A binder at this site has to cover exposed hydrophobic side chains on a helical surface while accommodating the charged residues and loop backbone around them. The target is an OmpR/PhoB-type domain-containing protein from Paenibacillus, and the binder is a nanobody. All structures and outcomes here are computed rather than measured, so real binding may differ.

Target sequence: MSENIKNVTFLRDHCYVDFDRAIFVNHDLPCALSRIETSLLTCLVSKLGHIVTYGELIIFVTEPITPNELHVHMSRIRKKIEDKSTSNNLISVRGVGYILIST

Starting nanobody: EVQLVESGGGLVQPGGSLRLSCAASGFTISSAIMAWYRQAPGKGRELVAGINPNDIIYYADSVKGRFTISRDNAKNTLYLQMNSLRPEDTAVYYCAAHVRNRRSIRWKEHWGQGTLVTVSS

Predicted complex (target, then binder):
Amino acid sequence: MSENIKNVTFLRDHCYVDFDRAIFVNHDLPCALSRIETSLLTCLVSKLGHIVTYGELIIFVTEPITPNELHVHMSRIRKKIEDKSTSNNLISVRGVGYILIST
Amino acid sequence: EVQLVESGGGLVQPGGSLRLSCAASGFTISSAIMAWYRQAPGKGRELVAGINPNDIIYYADSVKGRFTISRDNAKNTLYLQMNSLRPEDTAVYYCAAHVRNRRSIRWKEHWGQGTLVTVSS
Repeated sequence: MSENIKNVTFLRDHCYVDFDRAIFVNHDLPCALSRIETSLLTCLVSKLGHIVTYGELIIFVTEPITPNELHVHMSRIRKKIEDKSTSNNLISVRGVGYILIST
Repeated sequence: EVQLVESGGGLVQPGGSLRLSCAASGFTISSAIMAWYRQAPGKGRELVAGINPNDIIYYADSVKGRFTISRDNAKNTLYLQMNSLRPEDTAVYYCAAHVRNRRSIRWKEHWGQGTLVTVSS
């Protein structure tokens, strides 16, 4: 068990990404993140609140992905982090990239 | 201290070639995500080419087939070979690095000061 969680990013109250465990936690309910999803979230968090372009996201993962595959992975991330009662934390800027925000 | 120093910019005629260099210090280039960006006058900065530690390479559509990114790990230097240059390639070119230490999964972003490329008759 990790002694102190140092690689945690809150997207909203009680909802956070744990990069060491590769999970998203929503009010104590963990959801596993794939290696690609974790890499993409790491990139988005490094520029939290700012646009990250498709090319920047693609180069950040450890294995080749196409733009179509990027959008699939982003859709999976969105489904894992969204909550029916909350705002959208992952914003798509069509033709440009994505923005991750915390609320 | 991380430092990135670009060189190789200059004035060249359309159709010509230039090779940009980015000498890196304070980190090992082969373990970083390395990229070239450019910023034309009055325009936003755009990603031109990038290479990651697993040799995954990205090129912007506007430069594919004309530009080649590479690195020399022994010299800790990143390169951009620019062929078939066009007036629209005129910009300040910046070397960028995303560097991670072993104890963190987070990358830190570093920038060079830029080198000017002018493509003009």

Numbering is sequential along each chain, with no antibody scheme. At the start, the nanobody's Ile33, Tyr37, Leu47 and Tyr58 meet the target helix spanning Gly55 to Phe60, and CDR2 follows the adjoining loop. CDR3 reaches target Asn7, Thr9, Phe19, Lys47 and Phe60. Each mutant is made from and compared with the baseline, the best design so far. All swaps are in the nanobody.

Problem: What does R102G/I105G/W107L do in CDR3?

Solution: Predicted binding is greatly reduced. In the baseline, Ile105 rests against target Asn7 and Phe19, Trp107 lies on target Phe60, and Arg102 has no steady partner. The mutant cannot be placed reliably. Lost hydrophobic surface is a plausible cause, but no single swap can be blamed.

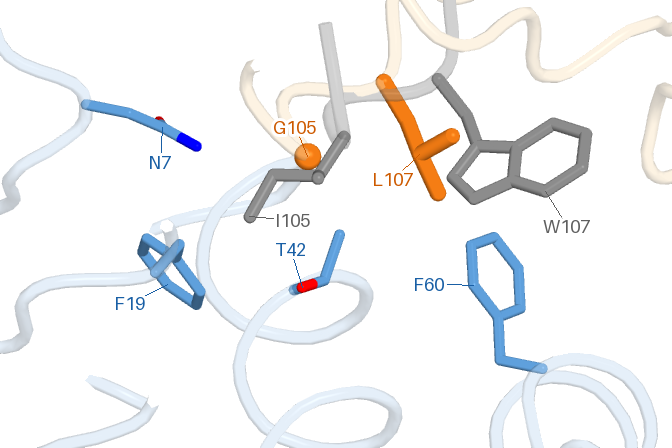
I105G/W107L beside target Asn7, Phe19 and Phe60, with old side chains gray, new ones orange and target residues blue. In every panel, a dashed line is a polar contact in that particular model; only those that persist from model to model count as bonds in the text.

Problem: How does the CDR3 swap R103G fare?

Solution: It is predicted to bind better and becomes the baseline. Arg103 has no lasting contact, and glycine only grazes target Asn7, so contacts explain little. Glycine's flexibility may help the loop settle.

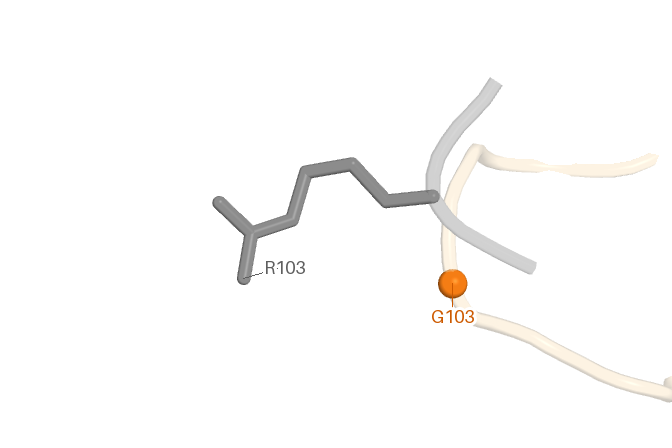
R103G, with no target residue near enough to draw.

Problem: What follows from H98R in CDR3?

Solution: Predicted binding is reduced. His98 packs against target Phe60, whereas arginine brings its positive charge near target Lys47. In this arrangement, repulsion may replace a useful contact. The baseline keeps histidine.

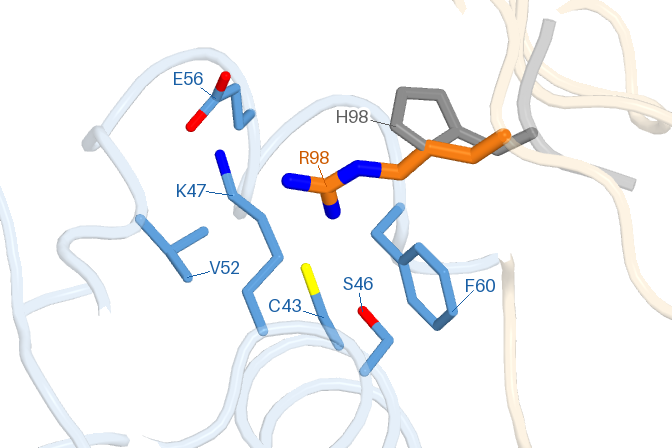
H98R among target Ser46, Lys47, Glu56 and Phe60.

Problem: What is the effect of I105G/W107N/E109D in CDR3?

Solution: This mutant is predicted to bind far worse. Baseline Ile105 covers target Asn7 and Phe19, Trp107 meets target Thr42 and Phe60 and makes a backbone hydrogen bond to Ser46, and Glu109 forms a salt bridge with target Lys47. All three side chains shorten together and no dependable pose emerges, leaving their separate costs unknown.

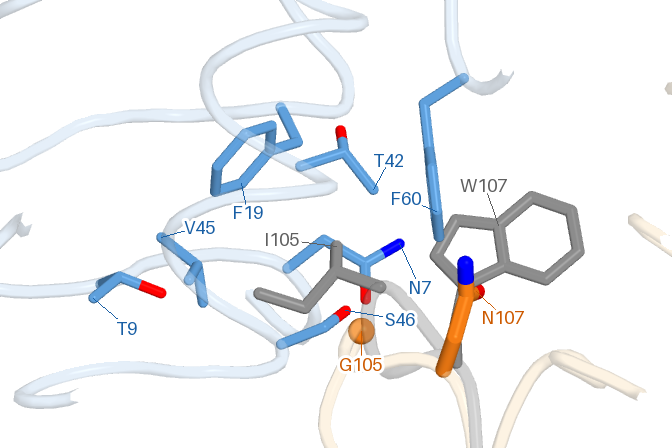
I105G/W107N laid onto the earlier design's pose, near target Asn7, Phe19, Ser46 and Phe60.

Problem: How does I56H/H98R/R106I, spanning CDR2 and CDR3, compare?

Solution: Predicted binding is improved, and all three swaps enter the baseline. Ile56 lies along target Thr62, Glu63 and Pro64. Its replacement, histidine, packs against Ile58 and Pro64 and hydrogen bonds to the target backbone at Ile58 and Val61. Arg98 here rests on target Phe60, as His98 does. Position 106 trades faint contact with target Thr9 and Val45 for faint contact with Val45 and Ser46.

Elsewhere, nanobody Asn52 loses its packing on target Ile59, and Glu109 nears the like-charged target Glu56. Histidine's polar ring plausibly suits the exposed backbone, but the gain belongs to the combination, which includes a swap that is unfavorable alone.

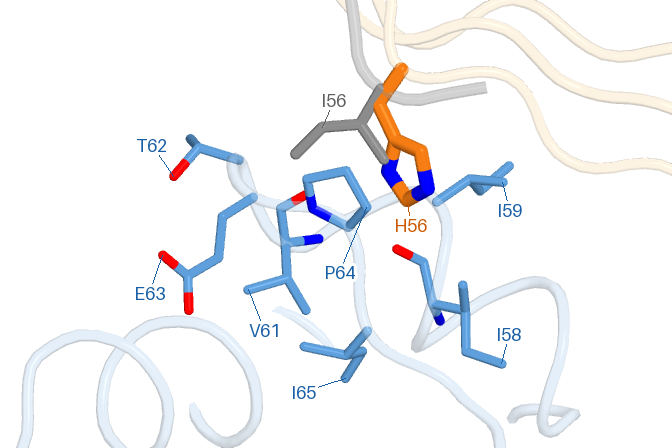
I56H beside target Ile58, Val61, Glu63 and Pro64.

Problem: What does I105G/W107N/E109D do on this baseline?

Solution: Predicted binding again falls sharply, with no trustworthy pose. The swaps alter the residues that hold target Asn7 and Phe19, Ser46 and Phe60, and Lys47. The updated baseline apparently cannot compensate, and it stays as it is.

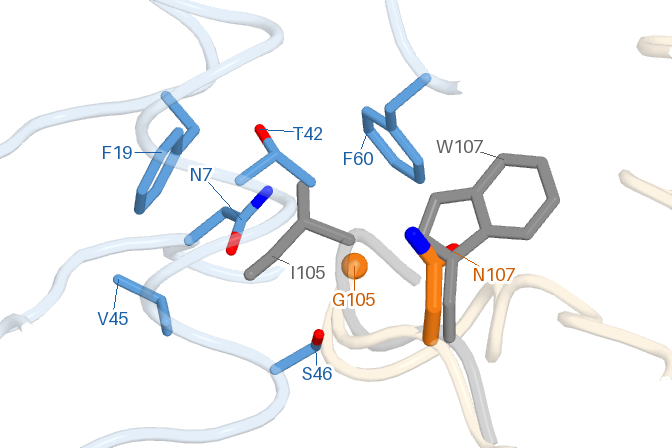
I105G/W107N near target Asn7, Phe19, Ser46 and Phe60.

Problem: What happens with W107Q alone?

Solution: The mutant is predicted to bind worse. Glutamine still reaches target Phe60, but the backbone hydrogen bond to target Ser46 disappears. Nanobody Ile105 gains contact with target Thr42, which seems a poor exchange for tryptophan's broad ring.

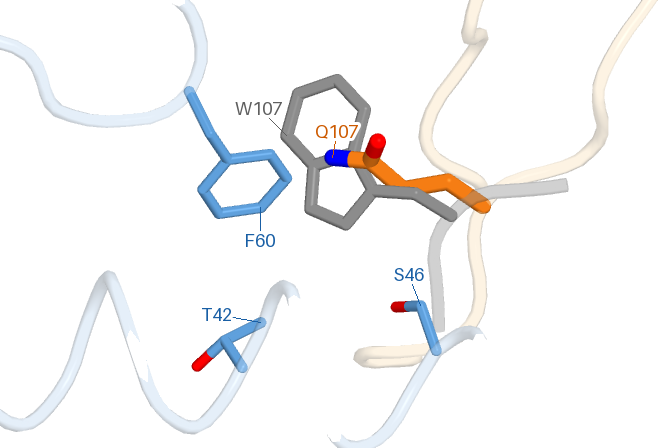
W107Q with target Thr42, Ser46 and Phe60.

Problem: How does I33Y/G50M/R98M, one swap in each CDR, perform?

Solution: Predicted binding is much reduced. In the baseline, Ile33 sits against target Ile59 and Phe60, Gly50 brushes Ile59, and Arg98 meets Phe60. Larger side chains at 33 and 50 may crowd this patch, although the mutant gives no reliable structure to check that against.

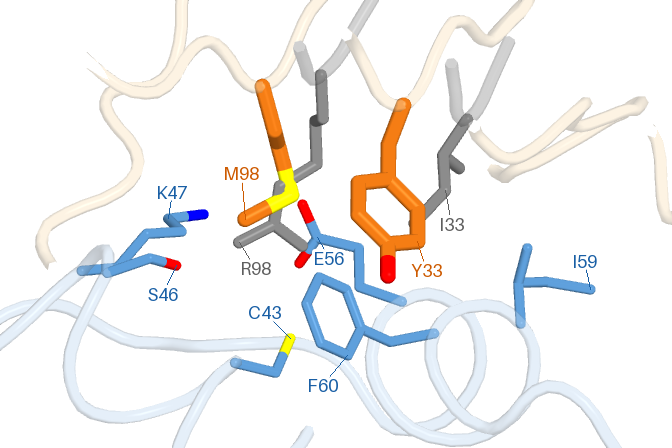
I33Y/R98M near target Lys47, Glu56, Ile59 and Phe60.

Problem: What does W107N do by itself?

Solution: It is predicted to bind far worse. Asparagine keeps contact with target Phe60 but loses the backbone bond to Ser46, and nanobody His56 loses its bond to the backbone of target Ile58. Shorter than glutamine, asparagine probably fills tryptophan's space even less well.

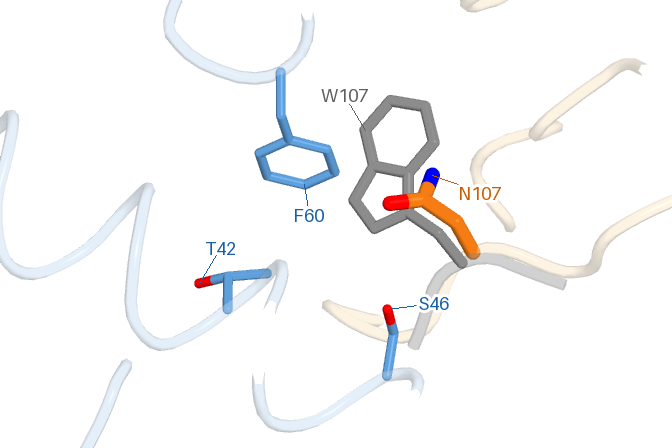
W107N with target Thr42, Ser46 and Phe60.

Problem: What comes of H56E in CDR2?

Solution: Predicted binding drops steeply, and no convincing pose remains. His56 hydrogen bonds to the target backbone at Ile58 and Val61 and leans on Ile58 and Pro64. Glutamate's negative charge, which neither histidine nor isoleucine carries, may be unwelcome near backbone carbonyls and target Glu63.

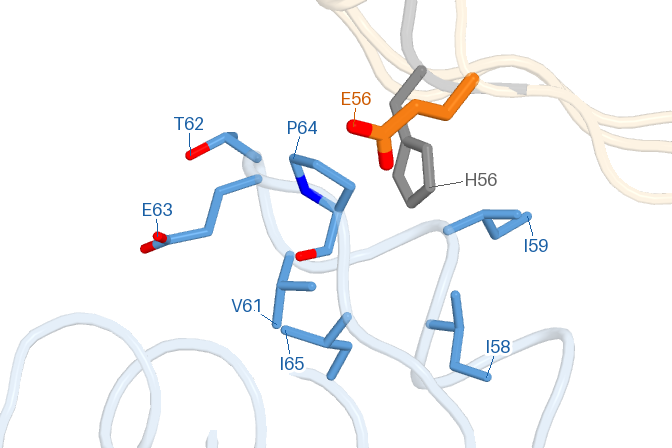
H56E beside target Ile58, Val61, Glu63 and Pro64.

Problem: How does the CDR2 swap N52D compare?

Solution: The mutant is predicted to bind far worse. Asn52 hydrogen bonds to the target backbone at Ile59 and Val61, while the aspartate version has no secure placement. Aspartate has nearly the same shape but is charged and lacks the amide NH2, suggesting that this spot needs a neutral hydrogen bond donor.

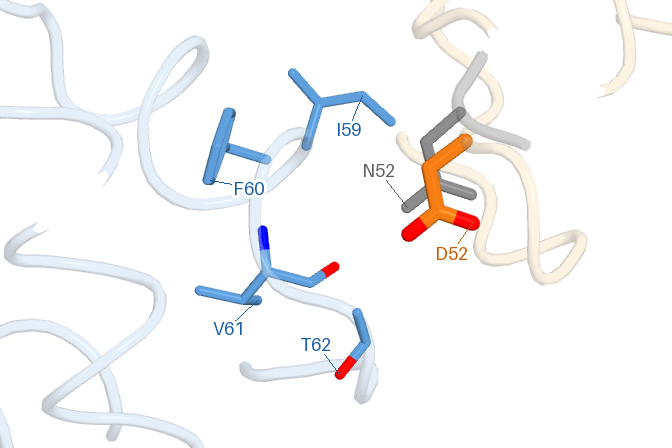
N52D with target Ile59, Phe60, Val61 and Thr62.

Problem: What is the effect of N101V in CDR3?

Solution: Predicted binding is improved, and Val101 joins the baseline. Neither residue contacts the target steadily, though nanobody Asn52 regains its packing on target Ile59. The benefit may be indirect, perhaps through loop shape.

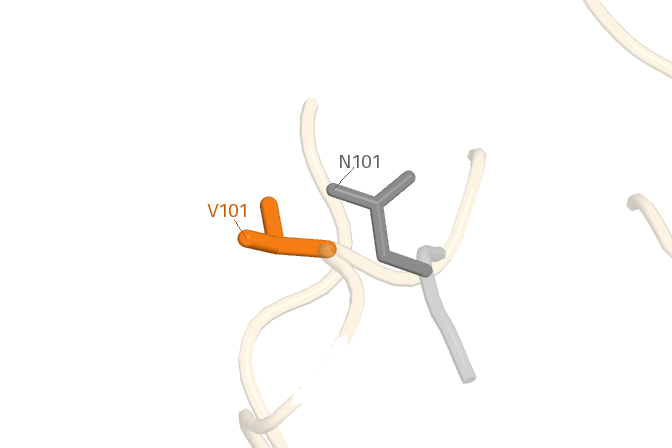
N101V, with no target residue near enough to draw.

Problem: How does W107A fare?

Solution: There is a large loss in predicted binding. Alanine gives up the packing on target Phe60 and merely skims Ser46. New contacts, from nanobody Arg98 to target Ser46 and from Ile105 to target Thr42, apparently cannot replace the ring.

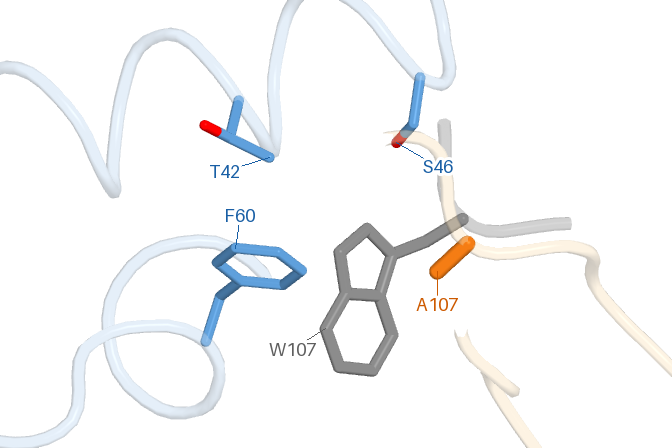
W107A with target Thr42, Ser46 and Phe60.

Problem: What happens with I51V/N52D/G103T, across CDR2 and CDR3?

Solution: Predicted binding is greatly reduced, and the pose becomes uncertain. Ile51 and Gly103 only brush target Ile59 and Asn7, respectively, whereas Asn52 bonds to the target backbone. Given its effect alone, N52D could account for the loss, so little is learned about the other swaps.

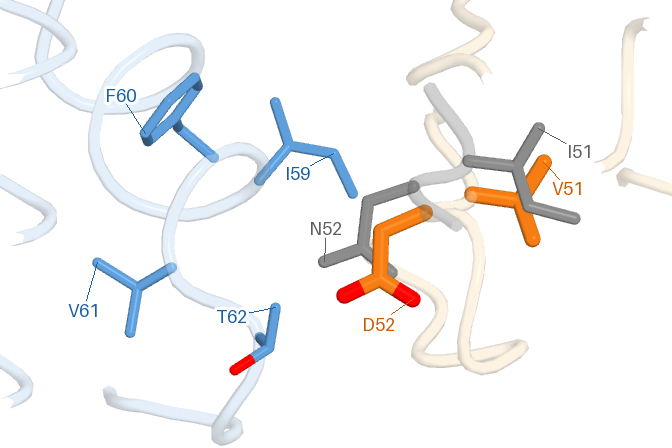
I51V/N52D near target Ile59, Phe60, Val61 and Thr62.

Problem: What does N52P/R98Y/I105L do in the same two loops?

Solution: It is predicted to bind far worse. Proline loses Asn52's bonds to the backbone of target Ile59 and Val61. Leu105 keeps target Phe19 and a backbone bond to Asn7, but no longer packs against Asn7. Where Arg98 only grazes target Lys47 and Glu56, tyrosine hydrogen bonds to Lys47 and packs against it and Phe60. Nanobody Asn54 also gains a bond to the backbone of target Thr62. The losses, plausibly those at 52 especially, seem to outweigh these additions.

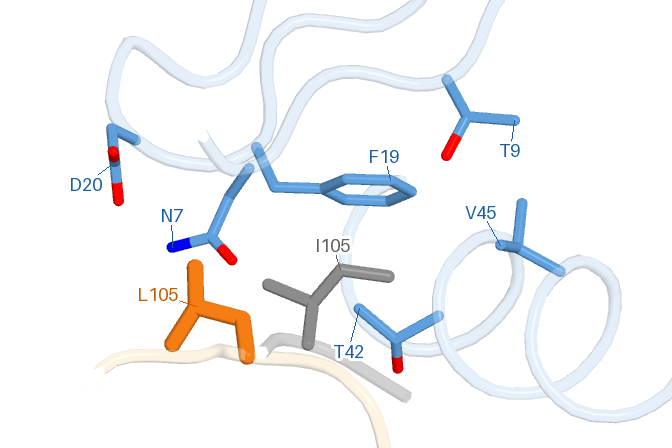
I105L among target Asn7, Phe19, Thr42 and Val45.

Problem: How does W107L perform alone?

Solution: Predicted binding is much reduced. Leucine retains both the packing on target Phe60 and the backbone bond to Ser46, so the contacts do not explain the drop. Tryptophan's size and flatness may matter beyond simple hydrophobicity.

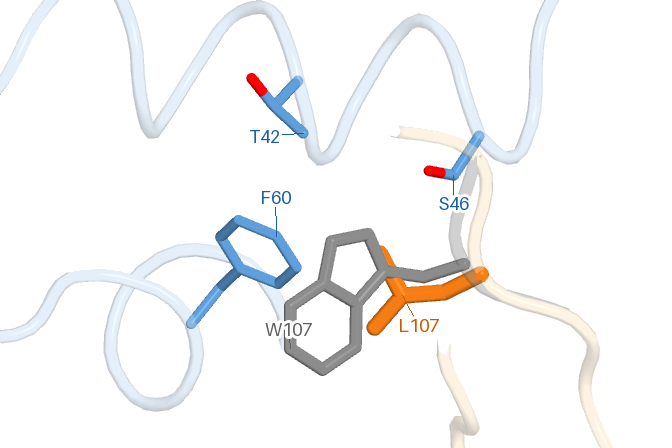
W107L with target Thr42, Ser46 and Phe60.

Problem: What follows from S104N in CDR3?

Solution: This mutant is predicted to bind worse. Both residues touch target Asn7 only lightly, but nanobody Tyr37, Asn52 and Ile106 lose their packing on target Glu56, Ile59 and Val45, respectively. The larger side chain may shift how the nanobody sits.

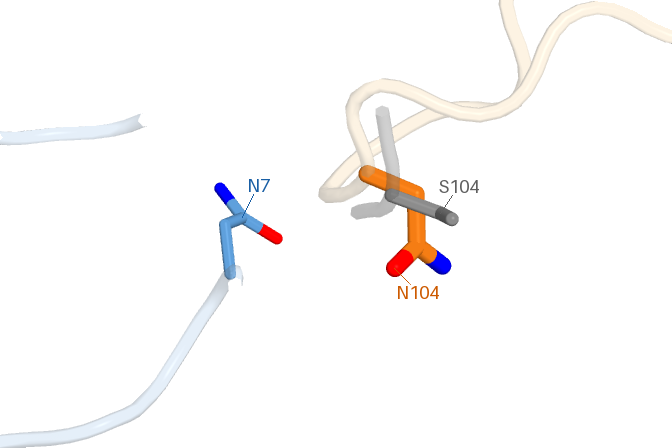
S104N beside target Asn7.

Problem: How does R98F/S104G/I105G in CDR3 compare?

Solution: Predicted binding falls far below the baseline, with no credible pose. Arg98 and Ser104 make only glancing contacts, while Ile105 packs against target Asn7 and Phe19 and has a backbone bond to Asn7. Removing that side chain and loosening the loop with glycines may both hurt, but the swaps are not separated.

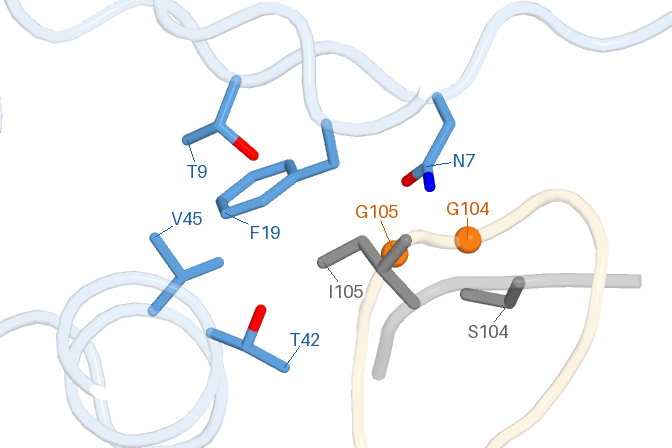
S104G/I105G near target Asn7, Phe19, Thr42 and Val45.

The best design overall carries I56H/H98R/N101V/R103G/R106I. It is predicted to bind far better than the start, with a confidently modelled interface.

Final nanobody: EVQLVESGGGLVQPGGSLRLSCAASGFTISSAIMAWYRQAPGKGRELVAGINPNDHIYYADSVKGRFTISRDNAKNTLYLQMNSLRPEDTAVYYCAARVRVRGSIIWKEHWGQGTLVTVSS

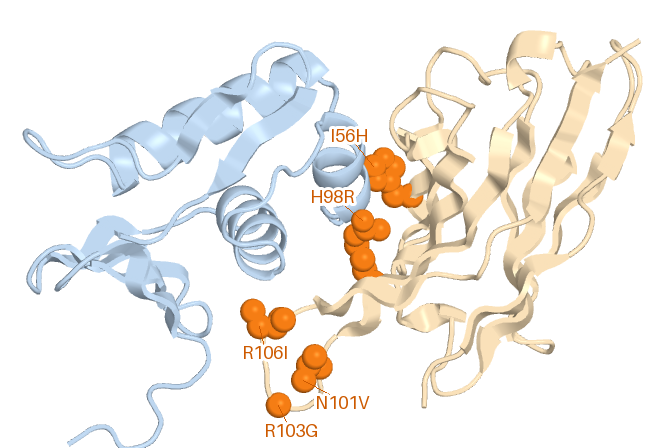
The whole final complex, with the target pale blue, the nanobody pale orange and side chains that differ from the start as orange spheres.

The predictions favor a binder that covers the target's hydrophobic patches and satisfies the backbone beside them. On the nanobody, the clearest preferences are tryptophan at 107, against target Phe60, and asparagine at 52, bonding to the backbone of target Ile59 and Val61. Histidine suits position 56, where the final model shows it packing against target Ile58 and Pro64, though without the earlier hydrogen bonds.

Ile33 on target Ile59 and Phe60, Ile105 on target Asn7 and Phe19, and Glu109 paired with target Lys47 also look worth keeping, although they are only swapped in combinations. Nanobody Tyr37, Leu47 and Tyr58 line the target helix but are untested. At the edge of the interface and beyond, the predictions prefer Val101, Gly103 and Ser104 in CDR3. They disfavor acidic side chains at 52 or 56, smaller replacements for Trp107, and combinations that strip the side chain from 105 or add bulk at 33 and 50.